The target is a bacterial spore germination immunoglobulin-like domain-containing protein from Actinomycetes.

Target sequence: MASISTLSVTGTASTREKVALPDGGVLTVKLVSPDGEVLAASASVAGDGPTPFELSVDAALVPDPDTLRLWAMLRTDVGVWGTPELVTVREELQLSRVDA

Starting nanobody, numbered sequentially along the chain: QVQLQESGGGLVQAGGSLRLSCTTSGFTISTDYMSWFRQAPGEEREFVGEIWPSSGSTRYADSVKGRFTISRDNAKNTFYLQMNSLKTEDTAVYYCARLNYTLNGGNYSYTADPWGQGTQVTVSS

Every structure and every effect on binding here is computed, not measured.

We begin with Gly105Arg, in the binder's CDR3, where the glycine only grazes the target's Thr10, Arg90 and Glu91. Predicted affinity is compromised, and the starting design remains the parent, the best so far against which we compare. The variant has no reliable pose, so we can only infer that a long, charged side chain is hard to accommodate here.

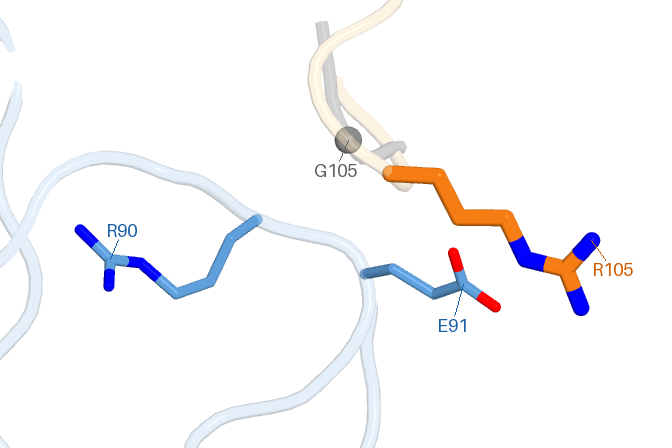
Gly105Arg beside target Arg90 and Glu91, with the old residue in gray, the new in orange and the target's residues in blue. Here and below, any dashes link polar atoms that lie close in one sampled model; the text goes by what most predictions agree on, which may be fewer bonds.

Gly105Ile puts a branched hydrocarbon at the same spot, near target Thr10, Arg90 and Glu91. With the parent as reference, computed affinity decreases. Again the binder cannot be placed with confidence. Isoleucine is neutral, so charge alone is unlikely to explain both results.

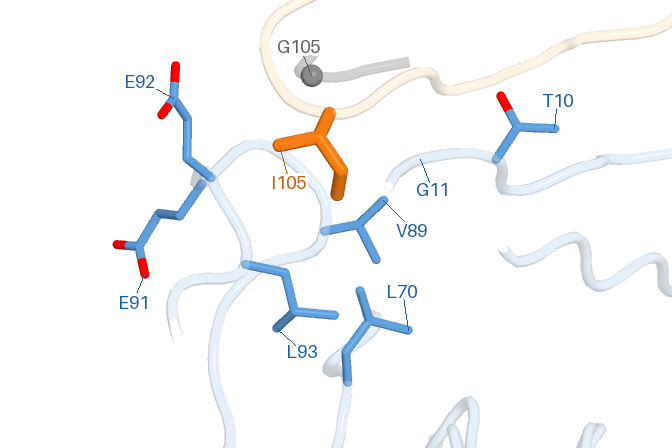
Gly105Ile among target residues including Thr10, Gly11, Val89 and Glu91.

In CDR2, Pro53Gly replaces a ring that rests against the target's helical Ala59 and Ala60. The modelled interaction loses strength against the parent, and no dependable pose emerges. Proline offers a small nonpolar surface and restrains its loop, and glycine probably gives up both benefits.

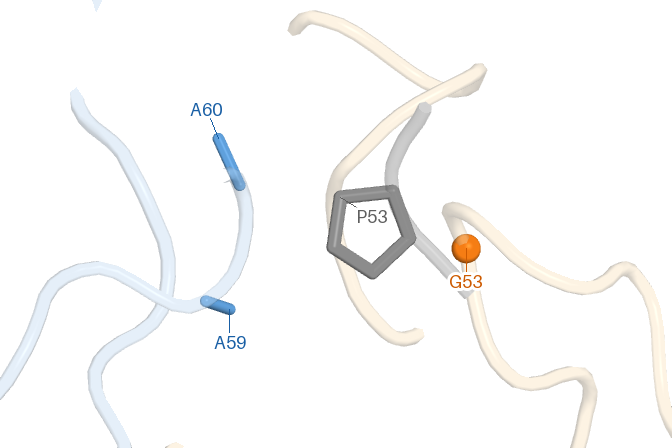
Pro53Gly with target Ala59 and Ala60.

Now take Tyr33Ile, in CDR1. The tyrosine lies against target Ser5 and Ala59, and its backbone hydrogen-bonds to Ser5. With this replacement, the binder is predicted to hold the target more firmly, and the design becomes the parent. Isoleucine keeps those same contacts. Elsewhere, binder Tyr108 gains a hydrogen bond to target Asp66, and binder Thr31 leaves target Ala60. A compact, branched side chain may seat better, though the local contacts do not explain the gain.

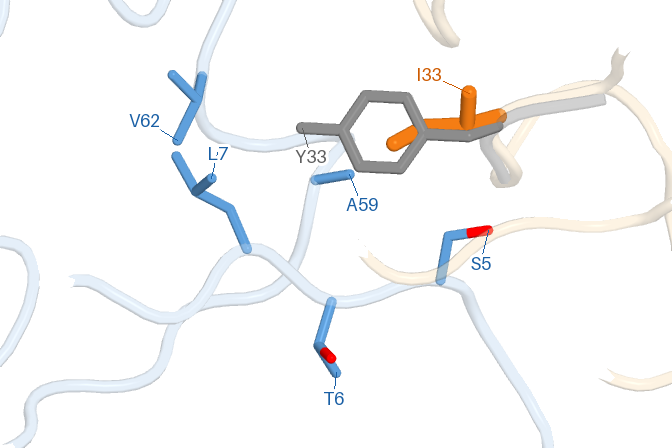
Tyr33Ile with target Ser5, Thr6, Leu7, Ala59 and Val62.

The next design pairs Phe27Glu with Asn104His. Phe27, in CDR1, has no lasting contact with the target, while Asn104, in CDR3, hydrogen-bonds to the backbone and side chain of target Thr10. If tested, this design is expected to come out about level with the parent, so we keep neither replacement. Histidine preserves the bonds to Thr10 and touches target Glu91, and Glu27 meets target Ala2. Among other shifts, binder Asp32 loses its packing against target Ile4 and Ser5. Histidine seems able to fill asparagine's role, although opposing effects could be cancelling.

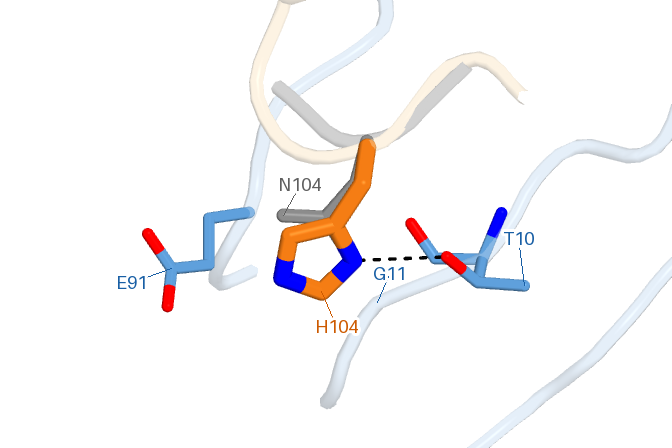
Asn104His with target Thr10, Gly11 and Glu91.

Gly105Ser adds a small polar side chain where the parent's glycine skims target Thr10, Val89, Arg90 and Glu91. It yields a binder predicted to grip far less firmly than the parent. Yet serine touches Glu91 and hydrogen-bonds to its backbone, and binder Arg59 gains a salt bridge to target Asp66. Added contacts like these do not account for the loss. Perhaps the loop needs a backbone shape or a close approach that only glycine readily allows, which would fit arginine and isoleucine too.

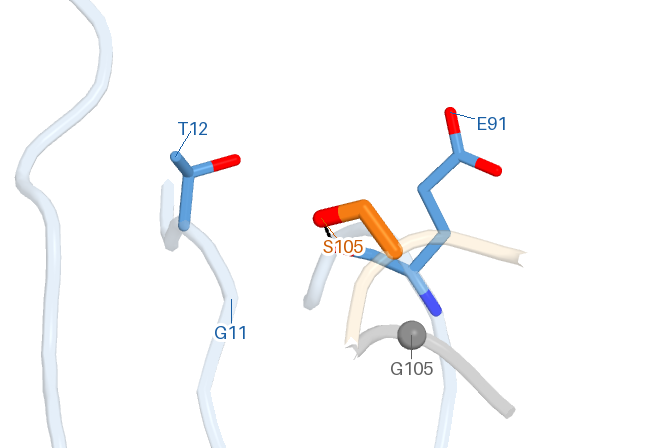
Gly105Ser, with the old binder laid onto the new pose, near target Gly11, Thr12 and Glu91.

Asn104Met and Tyr108Phe come together in CDR3. The asparagine hydrogen-bonds to target Thr10, and the tyrosine leans on target Pro65 while hydrogen-bonding to Asp66. Predicted affinity is severely compromised, with no trustworthy pose to inspect. Both replacements strip away hydrogen-bonding groups, an amide and a hydroxyl. That is a plausible cause, but we cannot divide the blame between them.

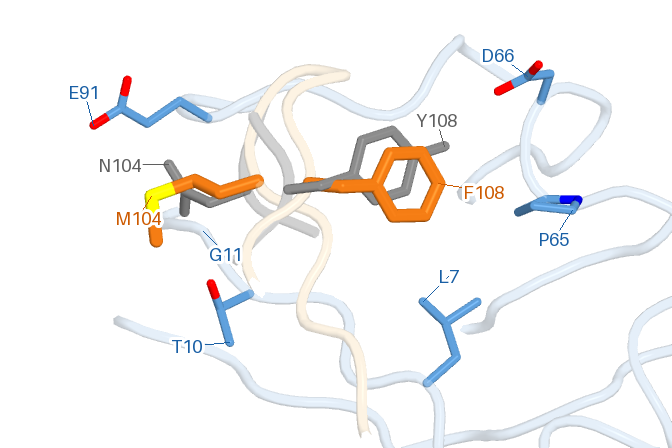
Asn104Met and Tyr108Phe with target residues including Thr10, Pro65, Asp66 and Glu91.

Back in CDR1, Ile33Met changes the side chain that sits against target Ser5 and Ala59. Relative to the parent, computed affinity decreases sharply, and the binder's placement becomes uncertain. Methionine is also nonpolar, but it is longer and more flexible. Since isoleucine outranks tyrosine as well, this spot appears to reward a compact shape more than hydrophobicity as such.

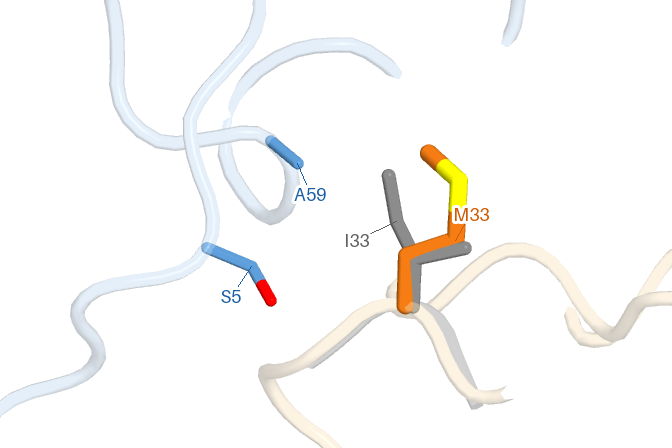
Ile33Met with target Ser5 and Ala59.

Consider Leu99Ser with Leu103Val, both in CDR3. The backbone of Leu99 hydrogen-bonds to target Ser5. Leu103 pairs backbone to backbone with the target strand at Ser8 and Thr10, and also contacts Val89. The modelled interaction loses a great deal of strength against the parent. Those backbone bonds survive, but the Val89 contact goes, as do hydrogen bonds from binder Arg98 to target Ser3 and from binder Asn100 to target Thr6. Shorter side chains may support the loop less well, though neither replacement is tried alone.

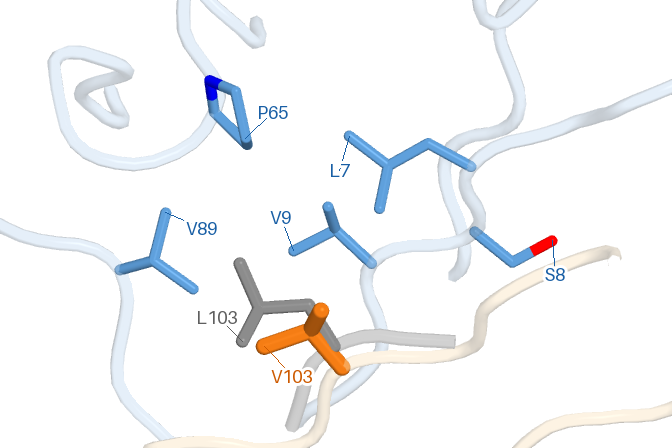
Leu103Val with target Leu7, Ser8, Val9, Pro65 and Val89.

Thr102Leu alters a CDR3 residue that rests on target Ser8. With it, the binder is predicted to hold the target less firmly than the parent does. Leucine touches both Ser8 and Thr10, but binder Asn104 loses its hydrogen bond to the Thr10 backbone. A larger, greasy side chain probably suits this hydroxyl-bearing face of the strand poorly and disturbs the bonding nearby.

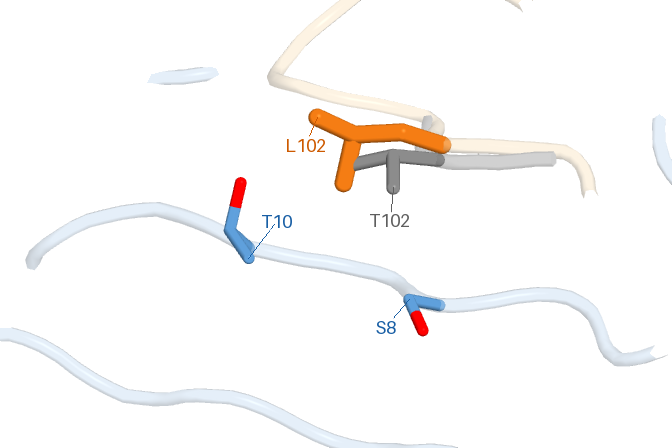
Thr102Leu with target Ser8 and Thr10.

The next design combines Ser57Arg and Leu103Gln. Ser57, in CDR2, makes no consistent target contact, while Leu103 has its backbone bonds to target Ser8 and Thr10 and its contact with Val89. If tested, the pair is expected to come out ahead, and both replacements pass into the new parent. Arg57 forms a salt bridge with target Asp64 and hydrogen-bonds to the backbone of Pro63. Gln103 keeps leucine's contacts, and binder Tyr108 comes off target Pro65. The new charge pair looks the likelier cause, but this design alone cannot establish that.

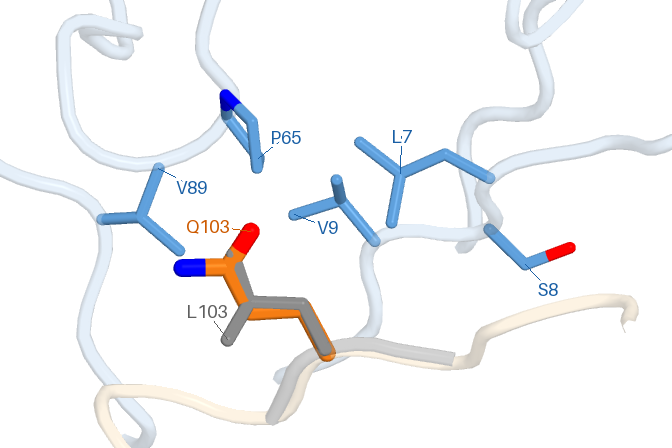
Leu103Gln with target Leu7, Ser8, Val9, Pro65 and Val89.

Gln103Leu restores leucine while keeping Arg57. The outgoing glutamine pairs with the backbone of target Ser8 and Thr10 and reaches Val89. This yields a binder predicted to grip about as firmly as the parent, so glutamine stays. Leucine makes the same contacts, and binder Tyr108 returns to target Pro65. Because the two residues do equally well, the preceding gain points to Arg57. At position 103, reach may matter more than polarity, since both touch Val89 and valine does not.

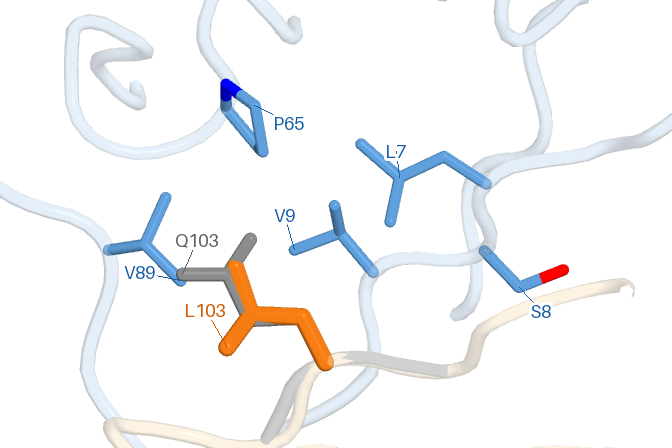
Gln103Leu with target Leu7, Ser8, Val9, Pro65 and Val89.

Gly105Trp brings an aromatic side chain to the glycine that brushes target Thr10, Val89, Arg90 and Glu91. Predicted affinity is heavily compromised relative to the parent, and no convincing pose is found. Charged, aliphatic, small polar and aromatic replacements all lose here, which suggests that having a side chain at all is the difficulty.

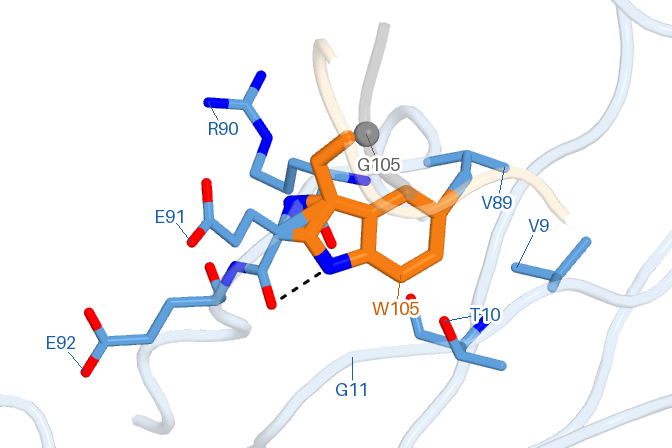
Gly105Trp among target residues including Thr10, Val89, Arg90 and Glu91.

Now take Asp32Ala with Thr102Gly. Asp32, in CDR1, lies against target Ser5 and hydrogen-bonds to its backbone and side chain, while Thr102 contacts target Ser8. Against the parent, computed affinity decreases steeply, and the pose is too uncertain to read. Alanine cannot make aspartate's side-chain bonds, and glycine may loosen the stretch of CDR3 that follows the target strand. Either or both could be responsible.

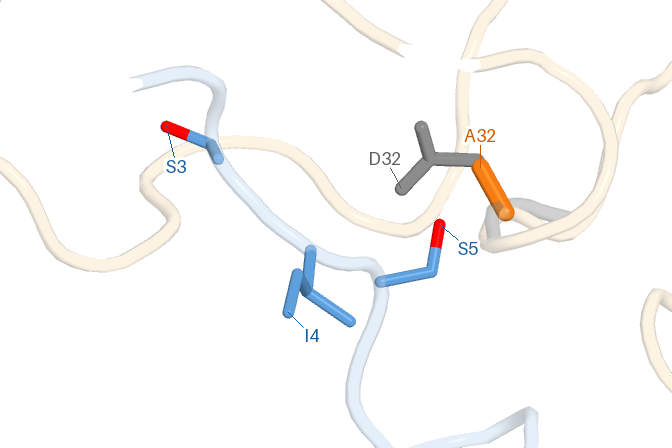
Asp32Ala, with the variant laid onto the earlier design's pose, beside target Ser3, Ile4 and Ser5.

Tyr101Asp and Tyr108Arg exchange two CDR3 aromatics for charged residues. Tyr101 pairs through its backbone with target Thr6 and Ser8, and Tyr108 hydrogen-bonds to target Asp66. The modelled interaction loses much of the parent's strength, and there is no reliable pose. Aspartate is generally a poor strand former and may upset the pairing, while arginine need not meet Asp66 as tyrosine does. We cannot separate their effects.

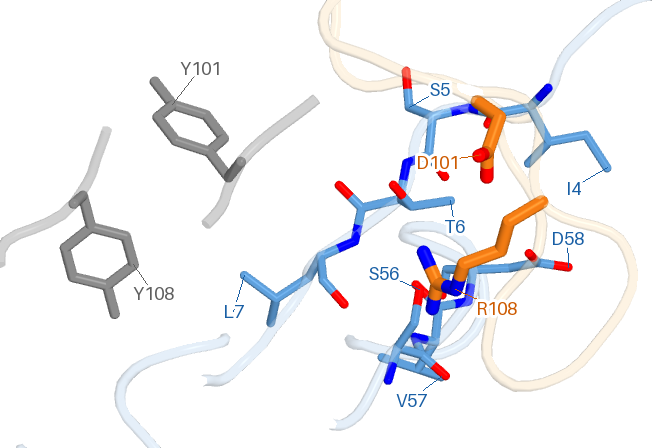
Tyr101Asp and Tyr108Arg, with the variant laid onto the earlier design's pose, and target residues including Ile4, Thr6, Leu7 and Asp58.

Asp32Asn swaps a carboxylate for an amide at the CDR1 residue that touches and hydrogen-bonds to target Ser5. With this replacement, the binder is predicted to hold the target more firmly than the parent does, and we carry it forward. Asparagine keeps the Ser5 bonds and adds packing against target Ile4. Binder Trp52 also gains a hydrogen bond to the backbone of target Val62 and a contact with Pro63. A neutral amide probably costs less to bury against this uncharged segment, and it can both donate and accept hydrogen bonds.

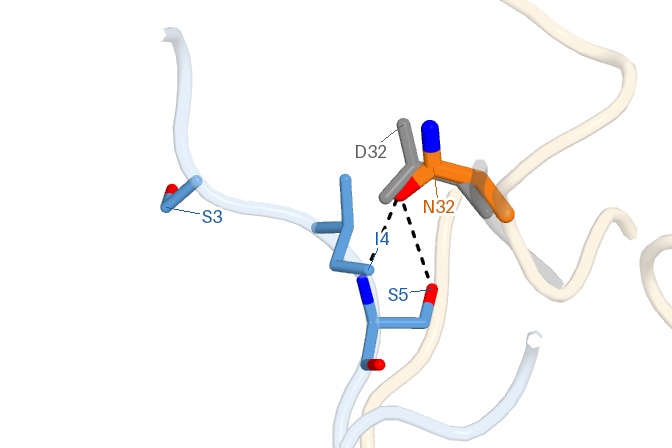
Asp32Asn with target Ser3, Ile4 and Ser5.

That design is the best overall, and it is predicted to bind far better than the start. It carries Asp32Asn, Tyr33Ile, Ser57Arg and the apparently neutral Leu103Gln.

Final sequence: QVQLQESGGGLVQAGGSLRLSCTTSGFTISTNIMSWFRQAPGEEREFVGEIWPSSGRTRYADSVKGRFTISRDNAKNTFYLQMNSLKTEDTAVYYCARLNYTQNGGNYSYTADPWGQGTQVTVSS

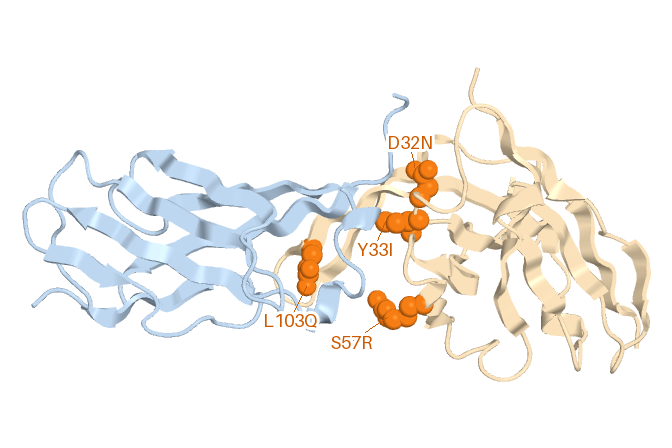
The whole final complex, with the target in pale blue, the binder in pale orange and the side chains that differ from the start as orange spheres.

So what does this target want from a binder? The predictions favor a CDR3 that runs alongside the target strand from Thr6 to Thr10, paired through the backbones of binder residues 101 and 103. On the binder, they favor threonine at 102, a side chain at 103 long enough to reach target Val89, and hydrogen-bonding groups at 104 and 108 for target Thr10 and Asp66. In CDR1, they favor a neutral amide at 32 and a compact, branched hydrophobe at 33, both against target Ser5. In CDR2, they favor proline at 53 against the target's helical alanines and arginine at 57 opposite target Asp64.

They argue against any side chain at binder position 105, a longer residue at 33, a bulky hydrophobe at 102 and glycine at 53. Less specifically, because the replacements come in pairs, they also warn against shortening 99 and 103, making 104 and 108 nonpolar, or putting charges at 101 and 108.